Client: The target is PTS sugar transporter subunit IIA: MKDYETRDNLFRSICNELENKHVIKKNFVEQLEEREKVSSTAFGRVAIPHSLQMDALKTQGYIALSPKGIKWGDNENEVNLVFLLAVNKNNKSSYRNIFDDLSQIAVDPKNIVLLIHTKTYKEFIDKLASLL

The starting antibody Fv, numbered sequentially along each chain, is: VH: EVKLHQSGAELVNPGASVKISCKAPGYLFGYSSTEWVKQRPGHGLEWIGEIFPFQGFINYNEKFKDKATFTADTSSNTAYMQLSSLTSDDSAVYYCAKLRDGYWGQGTTVTVSS VL: DIELTQSPSSMYASLGERVTITCKASQDVSIRLNWFQQKPGKSPKTLIYHATKLADGVPSRFSGSGSGQDYSLIISSLEFEDMGIYYCLQRNSLPFTFGGGTKLELK

A model of the two together, with the target as the first chain:
Amino acid sequence: MKDYETRDNLFRSICNELENKHVIKKNFVEQLEEREKVSSTAFGRVAIPHSLQMDALKTQGYIALSPKGIKWGDNENEVNLVFLLAVNKNNKSSYRNIFDDLSQIAVDPKNIVLLIHTKTYKEFIDKLASLL
Amino acid sequence: EVKLHQSGAELVNPGASVKISCKAPGYLFGYSSTEWVKQRPGHGLEWIGEIFPFQGFINYNEKFKDKATFTADTSSNTAYMQLSSLTSDDSAVYYCAKLRDGYWGQGTTVTVSS
Amino acid sequence: DIELTQSPSSMYASLGERVTITCKASQDVSIRLNWFQQKPGKSPKTLIYHATKLADGVPSRFSGSGSGQDYSLIISSLEFEDMGIYYCLQRNSLPFTFGGGTKLELK
Repeated sequence: MKDYETRDNLFRSICNELENKHVIKKNFVEQLEEREKVSSTAFGRVAIPHSLQMDALKTQGYIALSPKGIKWGDNENEVNLVFLLAVNKNNKSSYRNIFDDLSQIAVDPKNIVLLIHTKTYKEFIDKLASLL
Repeated sequence: EVKLHQSGAELVNPGASVKISCKAPGYLFGYSSTEWVKQRPGHGLEWIGEIFPFQGFINYNEKFKDKATFTADTSSNTAYMQLSSLTSDDSAVYYCAKLRDGYWGQGTTVTVSS
Repeated sequence: DIELTQSPSSMYASLGERVTITCKASQDVSIRLNWFQQKPGKSPKTLIYHATKLADGVPSRFSGSGSGQDYSLIISSLEFEDMGIYYCLQRNSLPFTFGGGTKLELK
């Protein structure tokens, strides 16, 4: 997992990787930025960036964990956990369940503490699954 | 304790519309969907649909897509369901809910006069 | 739509008795199944979410089990306040659907 200092650094890095994997179209970064301008996707220490168009080539999530915090936009809000979602809207049950699950995690700060103190990818995924 | 507060009972004429409100605490309002459920005596429970105010999307049960319209006001942490073209079949108790988290409103009784 | 079939539709049970209510889904709901109780004239009260997780403030005599298509709600020792109607709810696939209910009455 990479350490990111700002939202913009995170968006560029993750979108480059997702584009190389043919998950998103080239304009996805712009869609993420447009969504953030409507209202921040950050909820306390968690952010769930996504696009309103939901026109990704595949539905896939990317997880960024930053114990030090990521500066989220122009305000003082710092996030420790990012669930970046590329969504293909062809299956409503699938993507609404992803949003529903991640929103439930974001609501309780204890979940964030448990997740940011994990040390391996496997430990993180196992802990995440137990919270769902 | 977290509570969802709904607007009061409605007695309305056939063909009219009604708008039901559901207020949630701010920390809860935008995180998960606000869902709407219909209960008629002896007919069980039916999921009408949901709104995700922060994510900006709505899912209707196809059965209700021409009956119900969902809106939300993020400044007041309130979700709304409007029921249109009311008939006697629309007489029911309507709940808002955050079903993932297990929270239910107190219910709003809608009675459509004969 | 996913159909949820509850069994039994109604039952009588004695205080202290172990009660089991089942919910069978017409397809896999991947533990996205909730149980709630409703008493006459009252709003529903959630008991179990995600098949097995006890909701806050719910007595430990309630438990849930199951996976795939087959789920159960268990009351280990029935108390007077447990009378009412019990419903299952699947939240795996849209539209979300409810079971027909199980009315639990004191014998």

Consultant: Every structure and binding outcome here comes from computation rather than experiment.

Client: Would heavy Tyr31Trp be expected to raise or lower binding?

Consultant: Neither, most likely, so the starting design remains the parent. Tryptophan still rests against target Phe43, but trades the Val107 contact and a backbone hydrogen bond to Ser103 for packing on that serine.

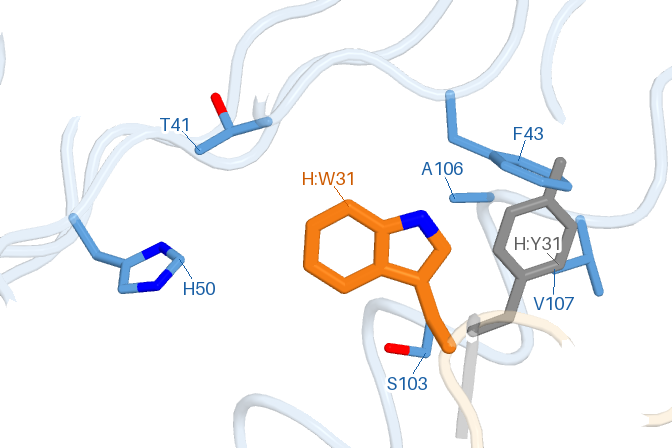
Heavy Tyr31Trp near target Phe43, Ser103 and Val107, with the old side chain gray, the new one orange and target residues blue. The close-ups each come from a single predicted structure, whose polar contacts are dashed; only those that persist from model to model count as bonds in the text.

Client: Does light Arg32His tend to improve or spoil binding?

Consultant: It is predicted to spoil it. Arginine lies against target Asn97 and forms a salt bridge with Asp101. Histidine, shorter and mostly neutral, keeps neither contact, and light Asn92 also loses its hydrogen bond to target Asn97.

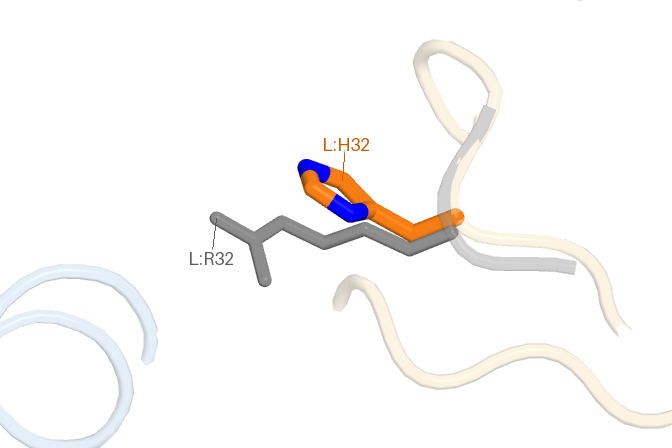
Light Arg32His, with the old binder laid onto the new pose and no target residue near enough to draw.

Client: Assess whether heavy Glu50Tyr damages binding.

Consultant: It does; predicted binding suffers badly. Glutamate pairs with the positive charge of target Arg96, which bulky, neutral tyrosine cannot do. That probably explains the drop, though the variant cannot be placed reliably on the target.

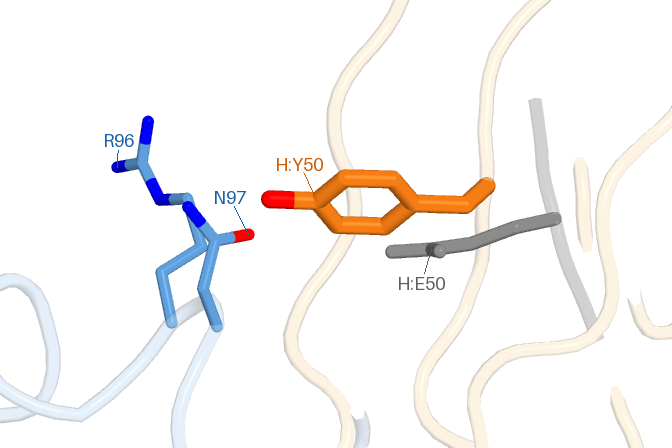
Heavy Glu50Tyr near target Arg96 and Asn97.

Client: Where does light Phe96Pro land relative to the parent?

Consultant: On par, as modelled. Proline gives up most of the packing against target Arg96, while heavy Glu35 gains a salt bridge to it and heavy Arg100 loses one to target Asp100. Gains and losses may cancel.

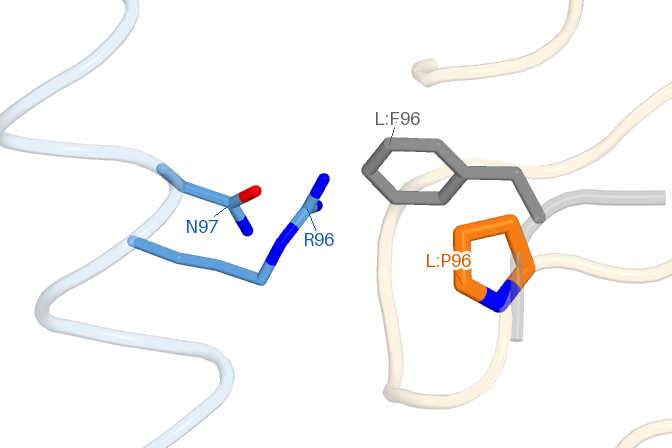
Light Phe96Pro near target Arg96 and Asn97.

Client: Would heavy Leu99Phe/light Leu94Ile be expected to raise or lower binding?

Consultant: Raise it, most likely, and this variant becomes the parent. Heavy position 99 makes no lasting target contact either way, and light Ile94 keeps most of leucine's. Elsewhere, heavy Ser33 and Glu35 engage target Arg96, heavy Asn59 hydrogen-bonds to target Tyr95, and light Arg91 no longer sits near the like-charged Arg96. The benefit may be indirect, and neither substitution can be credited alone.

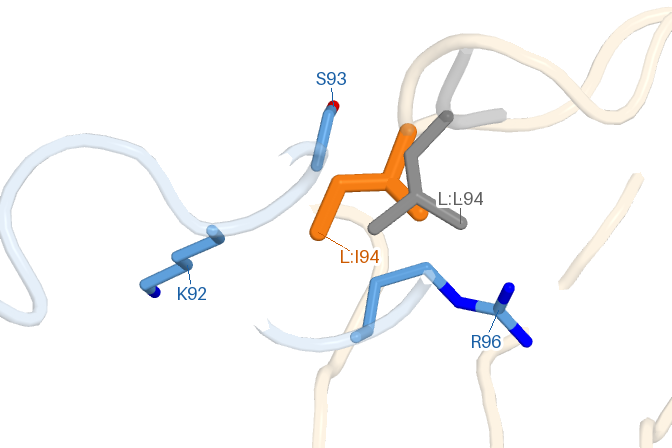
Light Leu94Ile near target Lys92, Ser93 and Arg96.

Client: Tell me whether heavy Phe52Asp improves or spoils binding.

Consultant: It spoils it in the predictions. The ring covers target Arg96, Phe99 and Asp100, whereas aspartate holds no stable contact. Lost packing is a likely cause, perhaps alongside repulsion from Asp100.

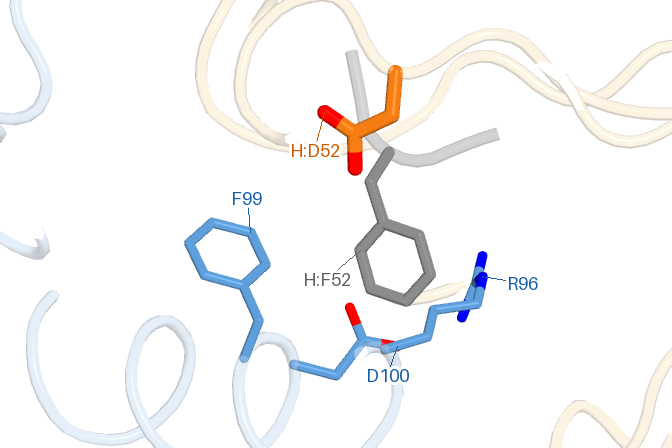
Heavy Phe52Asp near target Arg96, Phe99 and Asp100.

Client: Assess whether heavy Tyr31Leu damages binding.

Consultant: It doesn't; predicted binding improves, making this the parent. Leucine retains target Phe43 and Val107 and adds packing on Ser103 and Ala106, despite losing the backbone hydrogen bond. This largely nonpolar patch seems to suit an aliphatic side chain better than either aromatic one.

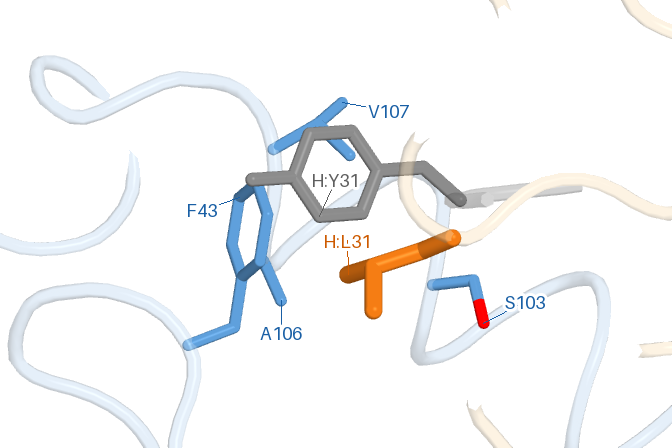
Heavy Tyr31Leu near target Phe43, Ser103, Ala106 and Val107.

Client: Where does heavy Gln55Phe land relative to the parent?

Consultant: Above it in predicted binding, so it is carried forward. Glutamine touches target Phe99 and hydrogen-bonds to His50 and Ser103. Phenylalanine packs against all three plus Ile48, while heavy Phe54 picks up a backbone hydrogen bond to target His50. Filling this partly hydrophobic site apparently outweighs the lost polar contacts.

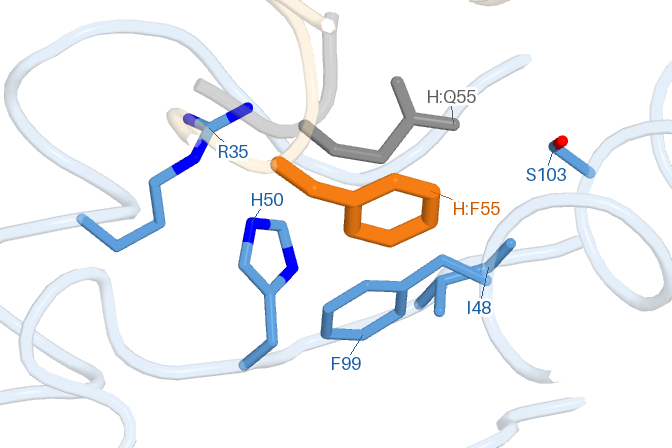
Heavy Gln55Phe near target Ile48, His50, Phe99 and Ser103.

Client: Would heavy Ser33His be expected to raise or lower binding?

Consultant: Lower it, most likely by a lot. Serine only grazes target Arg96; histidine hydrogen-bonds to it and reaches Asp100. However, heavy Phe55, Phe57 and Asn59 each lose a contact, suggesting that the added bulk unsettles the surrounding interface.

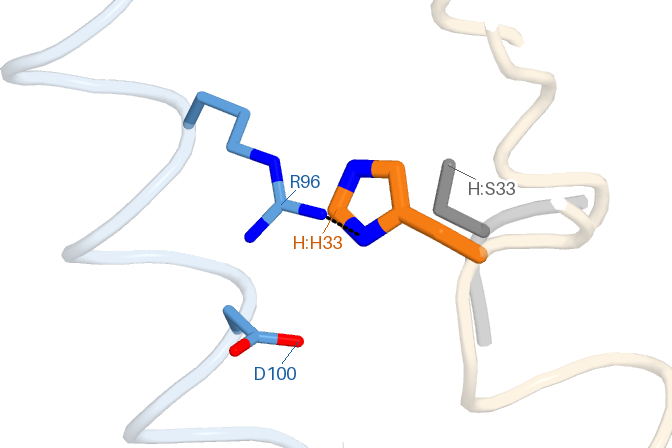
Heavy Ser33His near target Arg96 and Asp100.

Client: Does heavy Arg100Gln tend to improve or spoil binding?

Consultant: It is expected to spoil it. Glutamine preserves packing on target Asp100 and Gln104 and the hydrogen bond to Ser103, but loses the salt bridge and the bond to Asp100's backbone. The positive charge probably matters here.

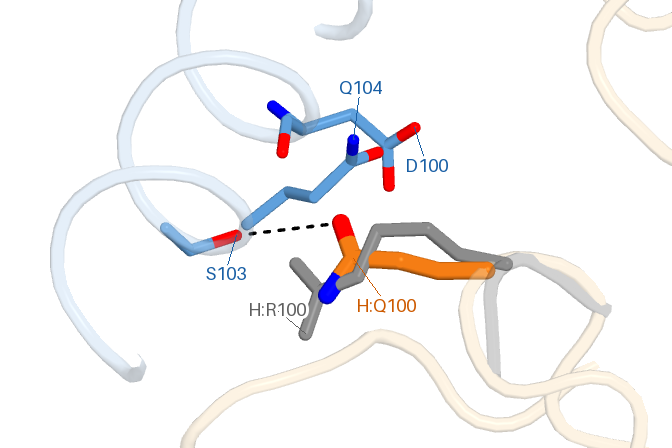
Heavy Arg100Gln near target Asp100, Ser103 and Gln104.

Client: Assess whether heavy Phe57Tyr damages binding.

Consultant: It does; modelled binding suffers. Phenylalanine sits against target Tyr95, Arg96 and Phe99. Tyrosine adds a hydrogen bond to Arg96 but leaves Tyr95, which also loses its bond to heavy Asn59. That looks like a poor exchange.

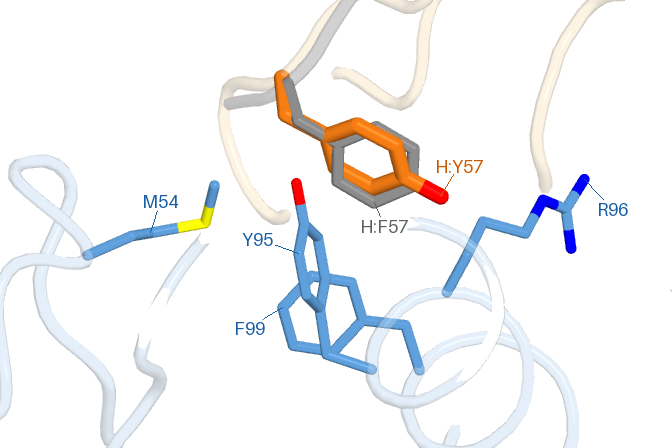
Heavy Phe57Tyr near target Tyr95, Arg96 and Phe99.

Client: Where does heavy Phe55Trp land relative to the parent?

Consultant: Below it, by prediction. Tryptophan keeps target Ile48, His50 and Phe99 and reaches Leu85, but heavy Phe57 and Asn59 both let go of target Tyr95. The larger ring may fit only at its neighbors' expense.

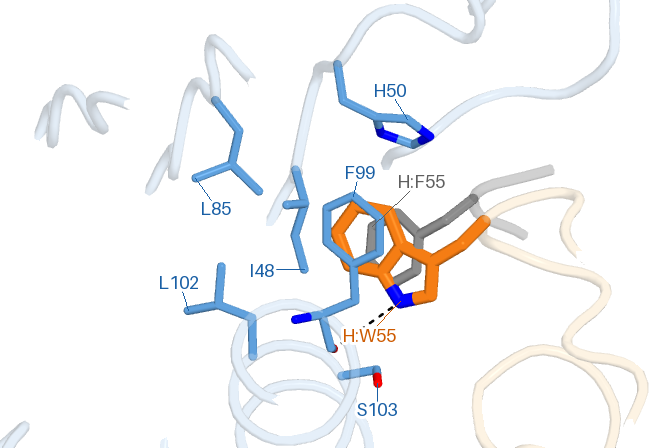
Heavy Phe55Trp near target Ile48, His50, Leu85 and Phe99.

Client: Would heavy Phe55Leu/light Asn92Val be expected to raise or lower binding?

Consultant: Lower it sharply, most likely. Light Val92 retains the backbone hydrogen bond to target Asn97. Heavy Leu55 gains target Tyr95 but loses Ile48 and Ser103, and nearby contacts shift. Losing the ring may contribute, but the two substitutions' effects cannot be separated.

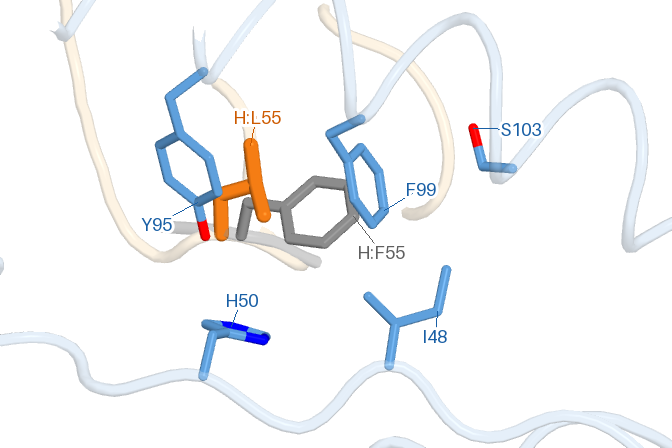
Heavy Phe55Leu near target Ile48, His50, Tyr95 and Phe99.

Client: Tell me whether heavy Ser33His/Arg100Gln improves or spoils binding.

Consultant: It spoils predicted binding severely. Heavy His33 hydrogen-bonds to target Arg96 and Asp100, but the salt bridge from heavy position 100 disappears, as does heavy Asn59's bond to target Tyr95. Each substitution is unfavorable alone, and neither rescues the other.

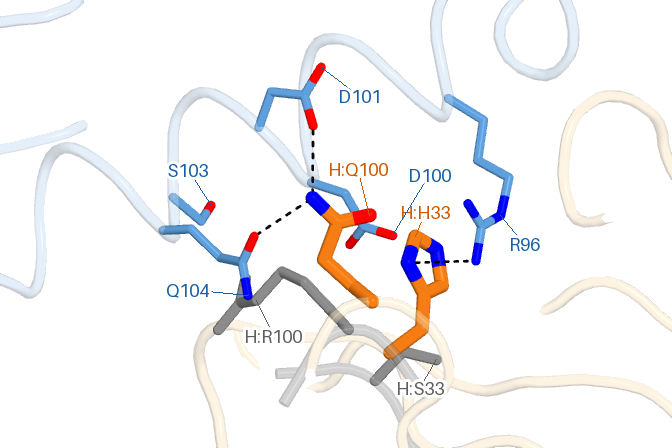
Heavy Ser33His/Arg100Gln near target Arg96, Asp100 and Gln104.

Client: Assess whether heavy Leu31Met damages binding.

Consultant: It doesn't; computed binding is stable, and the parent keeps leucine. Methionine covers target Phe43 and Val107 similarly, consistent with an aliphatic preference. Its extra contacts with target Ser103 bring no evident gain.

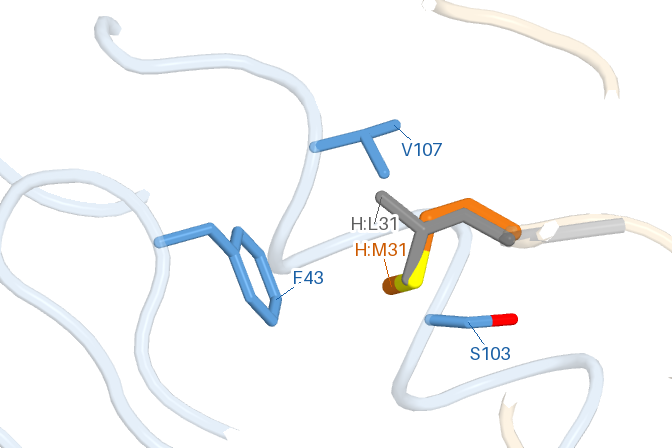
Heavy Leu31Met near target Phe43, Ser103 and Val107.

Client: Where does light Ser93Phe land relative to the parent?

Consultant: On par in the predictions, so serine stays. Both side chains merely brush target Ser93, so the ring probably has little to pack against.

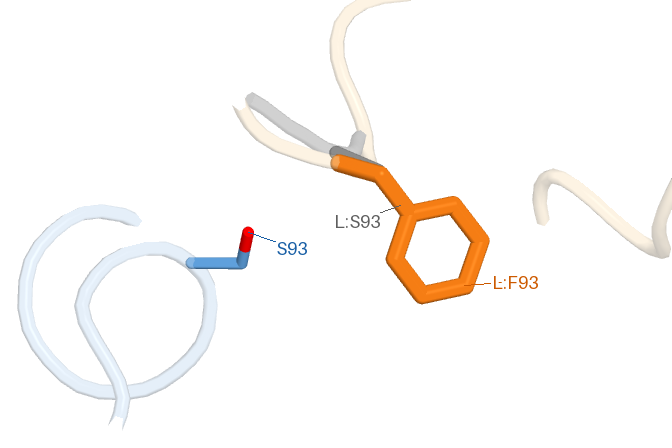
Light Ser93Phe near target Ser93.

Client: Would heavy Ser33His/Phe57Leu be expected to raise or lower binding?

Consultant: Lower it, most likely. Histidine engages target Arg96, while leucine exchanges that residue for target Met54. As in every variant with heavy His33, heavy Asn59 loses its bond to target Tyr95. Histidine is unfavorable alone, so leucine cannot be blamed from this pair.

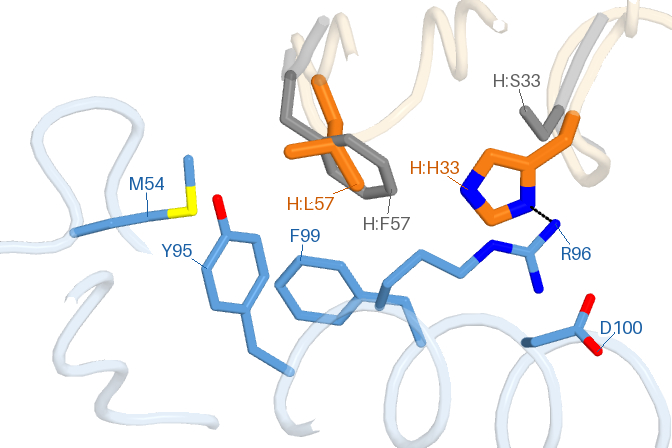
Heavy Ser33His/Phe57Leu near target Met54, Tyr95, Arg96 and Phe99.

Client: Which design comes out best overall?

Consultant: The one carrying heavy Tyr31Leu/Gln55Phe/Leu99Phe and light Leu94Ile. It is predicted to bind far better than the start, with a confidently modelled interface: VH: EVKLHQSGAELVNPGASVKISCKAPGYLFGLSSTEWVKQRPGHGLEWIGEIFPFFGFINYNEKFKDKATFTADTSSNTAYMQLSSLTSDDSAVYYCAKFRDGYWGQGTTVTVSS VL: DIELTQSPSSMYASLGERVTITCKASQDVSIRLNWFQQKPGKSPKTLIYHATKLADGVPSRFSGSGSGQDYSLIISSLEFEDMGIYYCLQRNSIPFTFGGGTKLELK

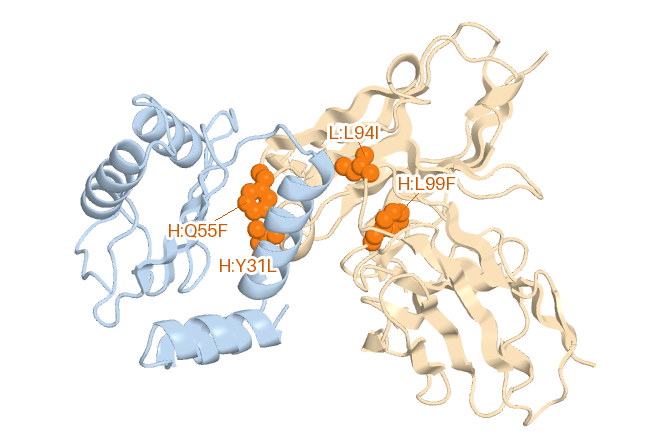
The final complex, with the target pale blue, the binder pale orange and side chains that differ from the start as orange spheres.

Client: What does this target want from a binder?

Consultant: The predictions favor complementary charges beside well-fitted hydrophobic packing. Heavy Glu35 and Glu50 pair with target Arg96, heavy Arg100 and light Arg91 with target Asp100, and light Arg32 with target Asp101.

For packing, they favor leucine or methionine at heavy 31 against target Phe43 and Val107, and phenylalanines at heavy 55 and 57 around target Phe99. Heavy Phe52 is worth keeping, as is the heavy Phe99/light Ile94 pair, while light 93 and 96 appear more tolerant.

They argue against neutralizing heavy Glu50, heavy Arg100 or light Arg32, putting histidine at heavy 33, or enlarging the phenylalanines at heavy 55 and 57. A new contact can cost existing ones, and several unfavorable variants share the loss of heavy Asn59's hydrogen bond to target Tyr95.